Reshaping a nanobody against an SRPBCC family protein

A phenylalanine on a helix of the target, an SRPBCC family protein from Bacteroidota, sits ringed by side chains of the starting nanobody. All structures and binding outcomes here are computed, not measured.

Target sequence, possibly a single domain: MNAPIDVVFAIVTNNQDWHYRSSLDDLEIIRTQGDIEEWEETANGVTIRFKTLEKIPHSFYSFKMDSKMFTGEWQATFEPEEGGKTLFTATEKIEYKNLIYRLVGYAFMDLNKFMTIYQEELTARIELEKTKAK

Starting nanobody: QVQLVETGGGLVQAGGSLRLSCAASGNISSIRNMGWFRQAPGKQRELVAAILEGGLPVYADSVKGRFTISRDNTKGSVYLQMNSLKPEDTAVYYCAASSYDEYYGLNTYWGRGTQVTVSS

The two are predicted to dock like this:
């Protein structure tokens, strides 16, 4: 990511600033207790519940996902790079609750495409933040 | 692009039957999977039944043995025969279809939904 680590971390972890994500129809923050948030995202008729697992400023961010069909974990690391850039590395693990849900998930859901769109739009959002610095 | 239109919903007494139909239009030859999902007020959308590529039918446990899904690939239509209906089957029923594009990946289309109400 072409921005300082504090900028990248702030954008990634800010659930109030989600409208840049074109795949989402809605994001609702349910509860906030310090660094721990619970929220729901709705995309294409499907709602997923999220909860912060760990938030280490400018270093690490993770949360869990829960829906009728699957559970999951998402995590990201943030490392400084030369030229005032940030190495942002995100991984996601999905576990379907049964074989039928797994087959249906693969047939009707493209979680890889969803993640790819997120990364592209996050990159564009960070570039916009750099131009707004005045 | 694919458009989906559901028909056949309505009000029925418990123990009754309904048959839902879903007609696809547009690029129907690209459709690989079709199915039915439902959403009750205040709940998440959930699987009811689907016919996966190759003709494999799958059912949610809550409807197994009571509902039957079928598909007419030549018309791009999918049907849901609902027997022995219960009040807990009350929901908006959505038709879904997915297609695969080499460059754009999986695309999923939804109909507007049809209301099914089962009275006790």
């Amino acid at each position: 990511m072409n921005a300082p680590i504090d900028v990248v971390f702030a954008i990634v972890t800010n659930n109030q600033d989600w409208h840049y994500r074109s795949s989402l129809d809605d994001l609702e923050i349910i509860r906030t207790q310090g660094d721990i948030e619970e929220w729901e995202e709705t995309a294409n008729g499907v709602t997923i519940r999220f909860k912060t697992l760990e938030k280490i400023p400018h270093s690490f961010y993770s949360f869990k996902m829960d829906s009728k069909m699957f559970t999951g974990e998402w995590q990201a690391t943030f490392e400084p790079e030369e030229g005032g850039k940030t190495l942002f590395t995100a991984t996601e693990k999905i576990e379907y609750k049964n074989l039928i849900y797994r087959l249906v998930g693969y047939a009707f859901m493209d979680l890889n495409k969803f993640m790819t769109i997120y990364q592209e739009e996050l990159t564009a959002r960070i570039e916009l933040e750099k131009t707004k610095a005045k | 692009q694919v458009q989906l239109v559901e028909t056949g919903g309505g009000l029925v007494q418990a123990g009754g039957s309904l048959r839902l139909s879903c007609a696809a239009s547009g690029n129907i030859s690209s459709i690989r999977n079709m199915g039915w999902f439902r959403q009750a007020p205040g709940k998440q959308r959930e699987l009811v039944a689907a016919i996966l590529e190759g003709g494999l039918p799958v059912y949610a446990d809550s409807v197994k043995g009571r509902f039957t899904i079928s598909r007419d690939n030549t018309k791009g239509s999918v049907y849901l025969q609902m027997n022995s209906l219960k009040p807990e089957d009350t929901a908006v029923y959505y038709c879904a279809a997915s297609s695969y594009d080499e460059y754009y990946g999986l695309n999923t289309y939804w109909g507007r939904g049809t209301q099914v109400t089962v009275s006790s």

Numbering runs sequentially along each chain, not by an antibody scheme. The phenylalanine is the target's Phe108. Each candidate changes the nanobody and is compared with the reference, the best design so far.

The first candidate puts threonine in place of Met34 in CDR1, which grazes the target's Phe108, and aspartate in place of Leu52 in CDR2, which rests against its Leu103. Against the target, this makes for a far worse predicted binder. No reliable pose emerges; a charge beside a greasy patch may be costly, or Met34 may support the fold.

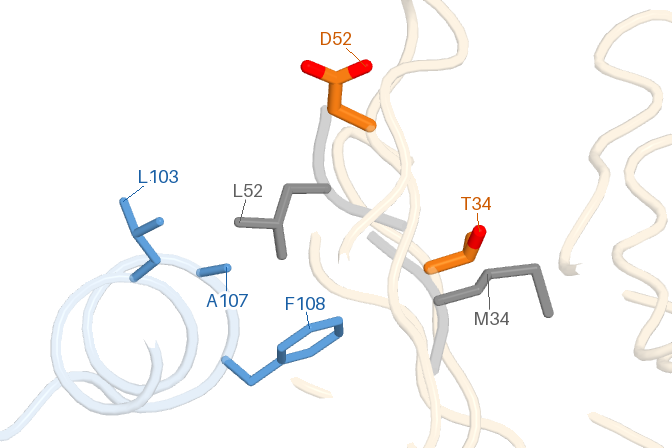
Aspartate at 52 and threonine at 34 near the target's Leu103, Ala107 and Phe108, with old side chains gray, new ones orange and target residues blue. In every panel, a dashed line is a polar contact in that particular model; the text counts only contacts that most of the models share.

Next, leucine goes in place of both Val58 in CDR2, which touches the target's Ile100, and Ala96 in CDR3, which touches its Phe108. For this variant, we'd expect stronger binding than the reference's. Leu58 reaches the target's Leu103 too, while Leu96 stays against Phe108. Larger nonpolar side chains probably fill the interface better, although Leu52 loses its contact. Both changes enter the reference.

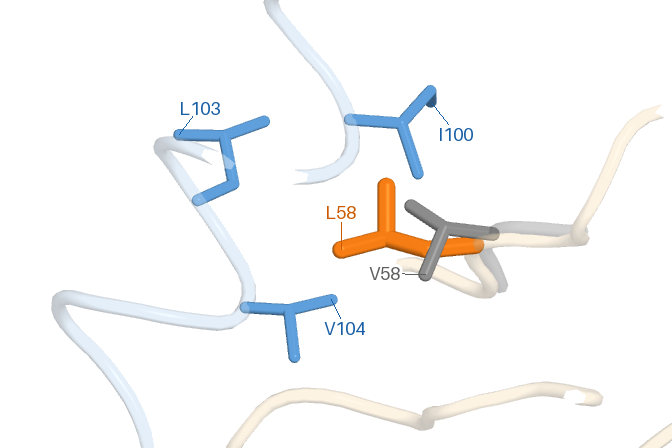
Leucine in place of Val58, near the target's Ile100, Leu103 and Val104.

Tryptophan then goes in place of Leu52, now only brushing the target's Ala107, and glycine in place of Ser98 in CDR3, which touches the target's Phe108 and hydrogen-bonds to the Ala107 backbone. With these changes, the modelled binder appears to bind far less tightly. Its placement is uncertain. Tryptophan may crowd the helix, and glycine has no hydroxyl for that bond.

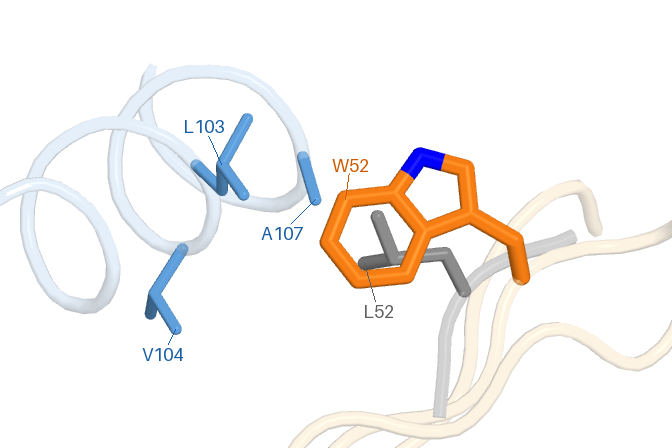
Tryptophan in place of Leu52, near the target's Leu103, Val104 and Ala107.

In CDR3, aspartate goes in place of Tyr104, whose backbone hydrogen-bonds to the target's Lys113, and phenylalanine in place of Gly105, which has no stable contact. The pair makes for a better predicted binder. Asp104 only skims the target's Asp110, but Phe105 lies against its Lys113 and Thr116, so newly buried surface is a plausible reason. Both changes are kept.

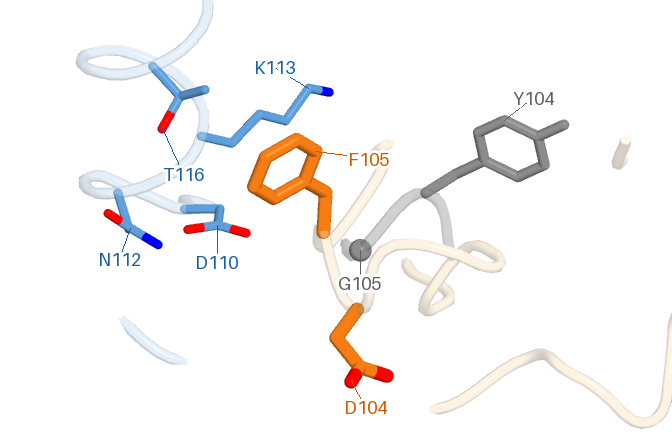
Aspartate at 104 and phenylalanine at 105, near the target's Asp110, Lys113 and Thr116.

Another candidate has valine in place of Leu96, which leans on the target's Phe108, and tryptophan in place of Ala97, which grazes it. We'd expect binding to be weaker than the reference's. Val96 still meets the ring, Trp97 adds little, and Leu58 loses the target's Ile100, suggesting a shifted fit.

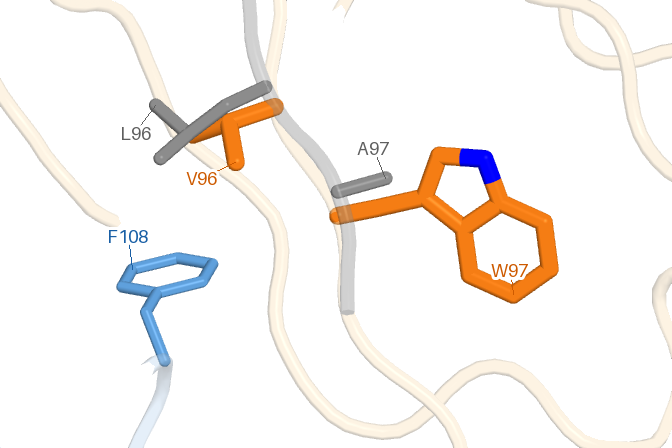
Valine at 96 and tryptophan at 97, beside the target's Phe108.

Asn33 in CDR1 touches the target's Ala107 and Phe108 and hydrogen-bonds to the Ala107 backbone, while Asn107 in CDR3 bonds to its Lys113. With serine in place of each, the binder is predicted to bind less tightly. Ser107 keeps its bond, but Ser33, perhaps too short, loses Ala107, and Leu58 again leaves the target's Ile100.

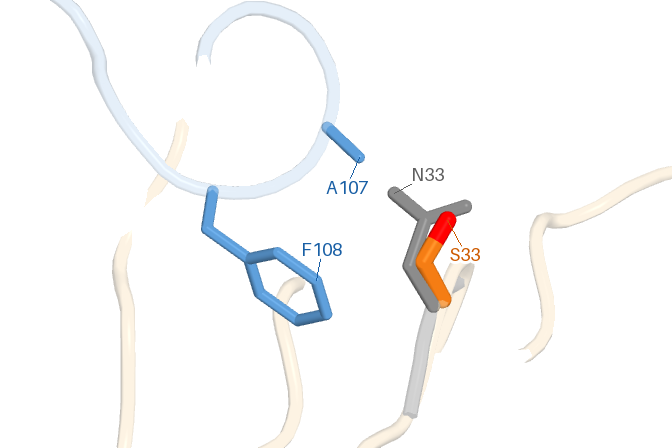
Serine in place of Asn33, near the target's Ala107 and Phe108.

Now leucine goes in place of Ser99 and arginine in place of Tyr103, CDR3 residues without lasting target contacts. Against the target, this makes for a better binder in the prediction. Leu99 stays unengaged, but Arg103 forms a salt bridge with the target's Glu120, and Phe105 gains its Ile117. Pairing opposite charges probably helps hold the loop along this helix. The reference takes both changes.

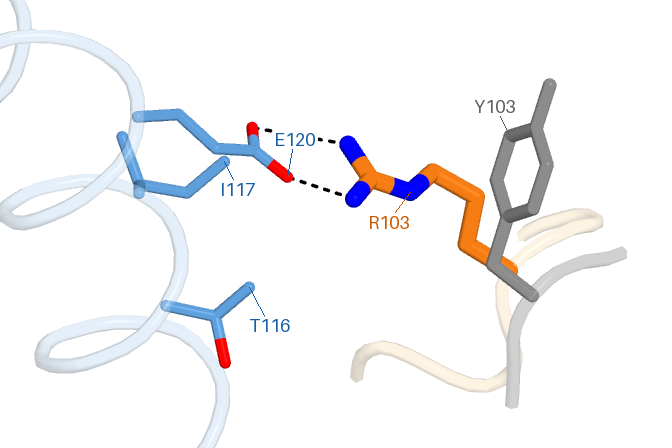
Arginine in place of Tyr103, near the target's Thr116, Ile117 and Glu120.

The following candidate puts phenylalanine in place of Leu52, at the edge of the target's Ala107, and glutamate in place of Leu96, against its Phe108. We'd expect this variant to bind far more weakly than the reference. Phe52 does contact the target's Leu103 and Ala107, but Glu96 presses a carboxylate against the nonpolar ring, where shedding water is likely expensive.

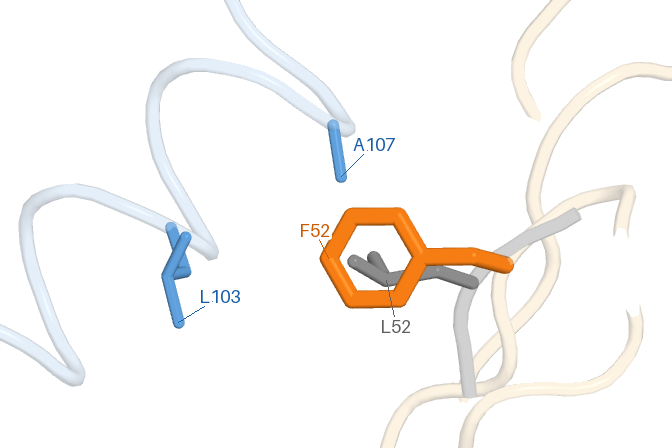
Phenylalanine in place of Leu52, near the target's Leu103 and Ala107.

Glutamine goes in place of Asn33, bonded to the target's Ala107 backbone, and isoleucine in place of Asn107, bonded to its Lys113. With these, the modelled binder appears to bind less tightly. Gln33 preserves the old contacts, but isoleucine's side chain cannot hydrogen-bond. Framework residue Arg45 also loses its bonds to the target's Asn44 and Gly45, and either loss could matter.

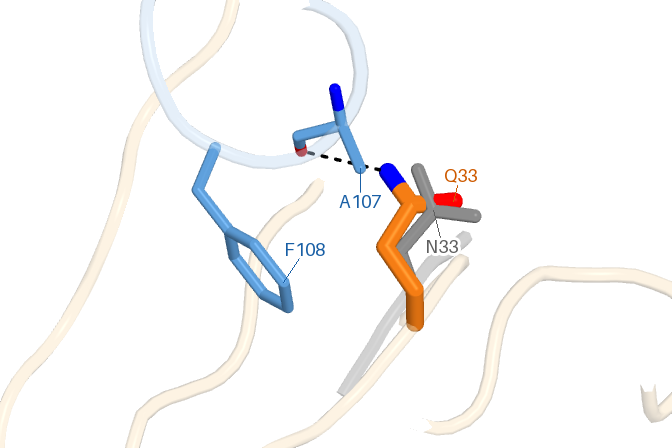
Glutamine in place of Asn33, near the target's Ala107 and Phe108.

Next come alanine in place of Leu96 and valine in place of Leu106 in CDR3. Both leucines touch the target's Phe108, and Leu106 also meets its Asp110, bonding through the backbone. The changes make for a worse predicted binder. Those contacts survive, though smaller side chains presumably fill the space less well, and Arg45 loses its bonds.

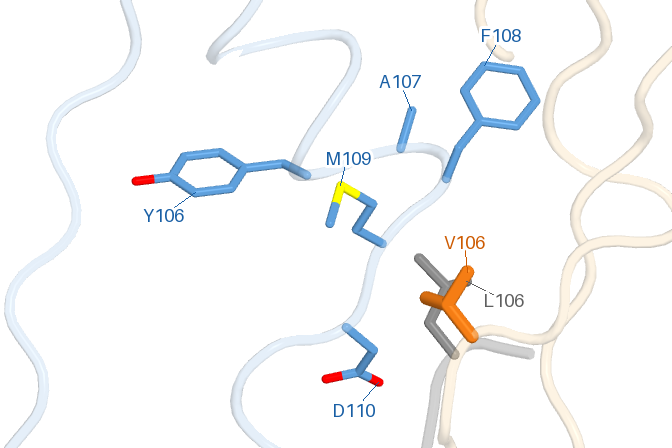
Valine in place of Leu106, near the target's Phe108 and Asp110.

Aspartate then goes in place of Asn107, partner of the target's Lys113, and isoleucine in place of Thr108 in CDR3, which hydrogen-bonds to the target's Phe108 backbone. Here we'd expect weaker binding than the reference's. Asp107 makes a salt bridge with Lys113, and Ile108 touches the target's Asn44 and Phe108. These gains apparently do not repay the lost bonds of Thr108 and Arg45.

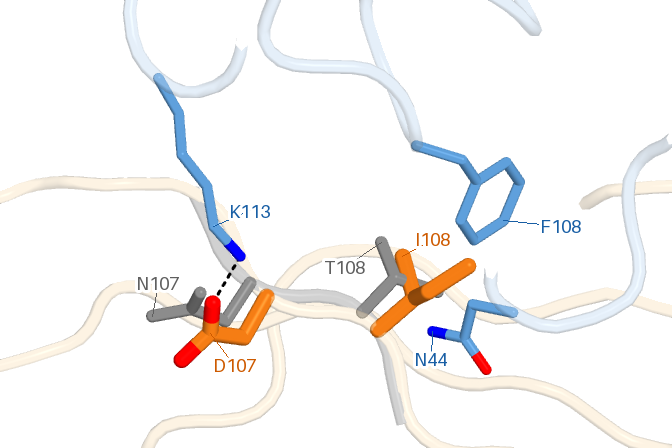
Aspartate at 107 and isoleucine at 108, near the target's Asn44, Phe108 and Lys113.

Tyr59 in CDR2 skims the target's Ile100, as Ala97 does its Phe108. With phenylalanine in place of Tyr59 and proline in place of Ala97, the binder is predicted to bind far less tightly. No dependable pose is found. Such slight contacts cannot explain this, but proline may distort the base of CDR3.

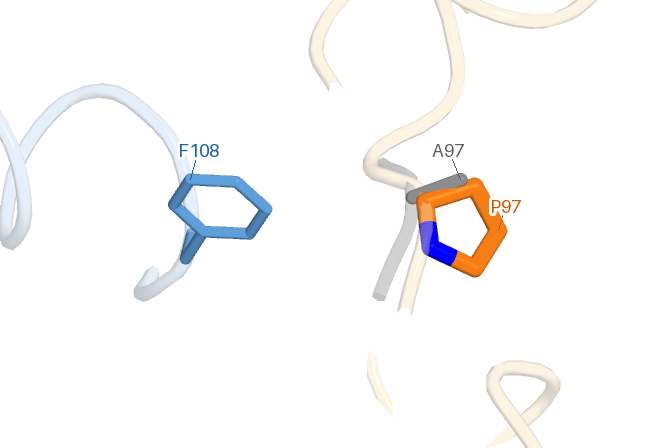
Proline in place of Ala97, beside the target's Phe108.

A further candidate has aspartate in place of Tyr59, just reaching the target's Ile100, and phenylalanine in place of Leu106, against its Phe108 and Asp110. Against the target, this makes for a far worse modelled binder. Asp59 remains peripheral, Phe106 trades Phe108 for the target's Ala107, and Arg45 loses its bonds. The ring may fit poorly, or losing tyrosine may unsettle the fold.

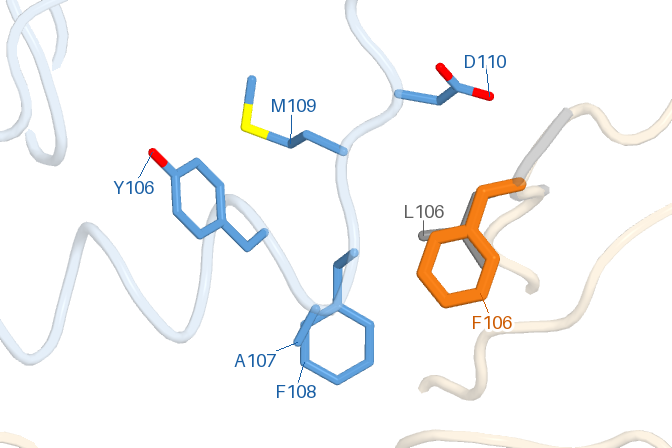
Phenylalanine in place of Leu106, near the target's Ala107, Phe108 and Asp110.

Serine now goes in place of Leu58, which covers the target's Ile100 and Leu103, and tyrosine in place of Arg103, which pairs with its Glu120. We'd expect binding to be far weaker than the reference's. Ser58 hardly reaches the patch, the salt bridge disappears, and Phe105 loses the target's Ile117. Weakening two separate anchors likely explains the drop.

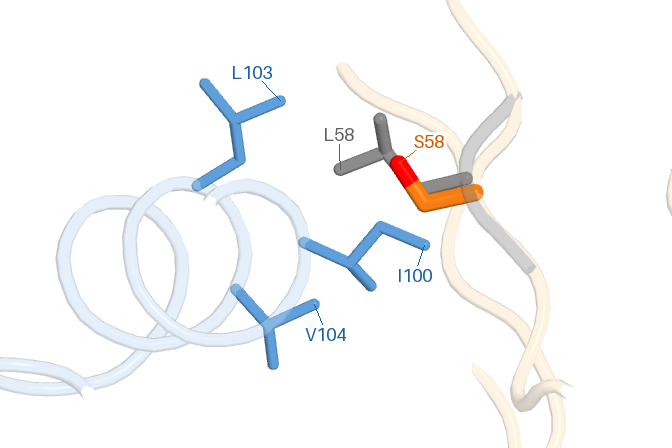
Serine in place of Leu58, near the target's Ile100, Leu103 and Val104.

Serine in place of Asn33, which bonds to the target's Ala107, returns alongside histidine in place of Asn107, which bonds to its Lys113. With this pair, the modelled binder appears to bind less tightly. Ser33 again touches only the target's Phe108, and His107 merely brushes Lys113, so the missing hydrogen bonds are a likely cause.

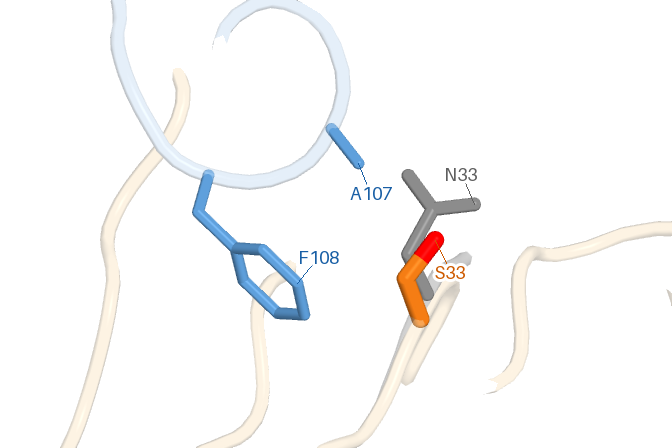
Serine in place of Asn33, beside the target's Ala107 and Phe108.

Tyrosine goes in place of Ser98, which meets the target's Ala107 backbone and Phe108, and glutamine in place of Phe105, which spans its Lys113, Thr116 and Ile117. This makes for a far worse predicted binder. The complex has no trustworthy pose. Tyrosine may not fit the serine's niche, and glutamine gives up the aromatic surface.

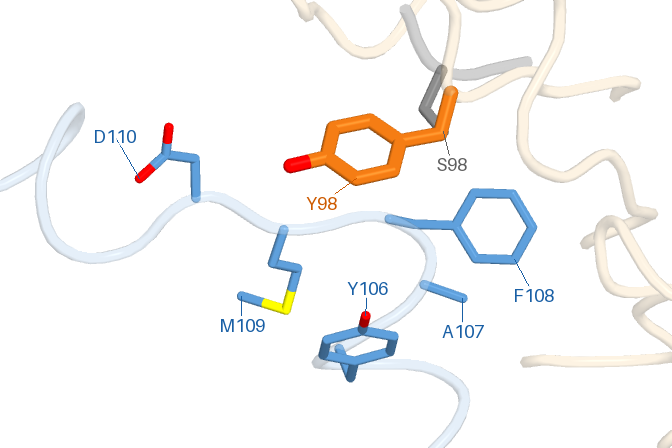
Tyrosine in place of Ser98, near the target's Ala107 and Phe108.

The best design carries Leu58, Leu96, Leu99, Arg103, Asp104 and Phe105. It has a confidently modelled interface and is predicted to bind far better than the start.

Final nanobody: QVQLVETGGGLVQAGGSLRLSCAASGNISSIRNMGWFRQAPGKQRELVAAILEGGLPLYADSVKGRFTISRDNTKGSVYLQMNSLKPEDTAVYYCLASLYDERDFLNTYWGRGTQVTVSS

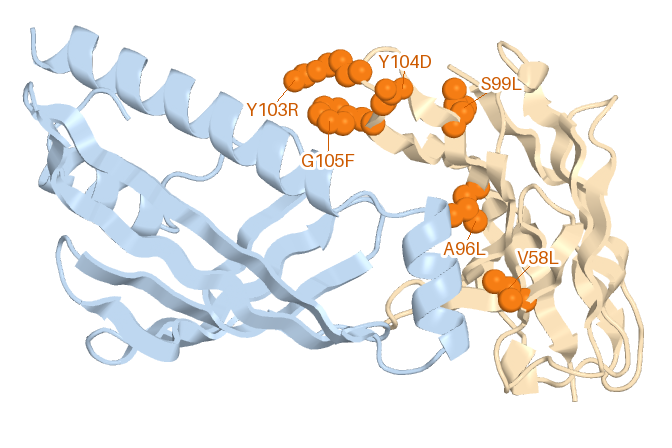
The final complex, with the target pale blue, the nanobody pale orange and changed side chains as orange spheres.

Changes came in pairs, so individual roles remain inferences. The predictions favor leucines at binder positions 96 and 106 around the target's Phe108, and at 58 over its Ile100 and Leu103. Nearby, they favor side chains that hydrogen-bond to exposed target backbone, as Asn33, Ser98 and Thr108 do. Along the next target helix, they favor Asn107 bonding to Lys113, aromatic Phe105 against Thr116 and Ile117, and positive Arg103 facing Glu120. The framework stays unchanged, with Phe37 and Leu47 on the target's Val104, Arg45 on its Asn44 and Gly45, and Glu46 paired with its Lys68.

The predictions argue against acids facing the nonpolar patch, aromatic rings at binder positions 52, 97, 98 or 106, proline at the base of CDR3, and trading existing hydrogen bonds for extra contact.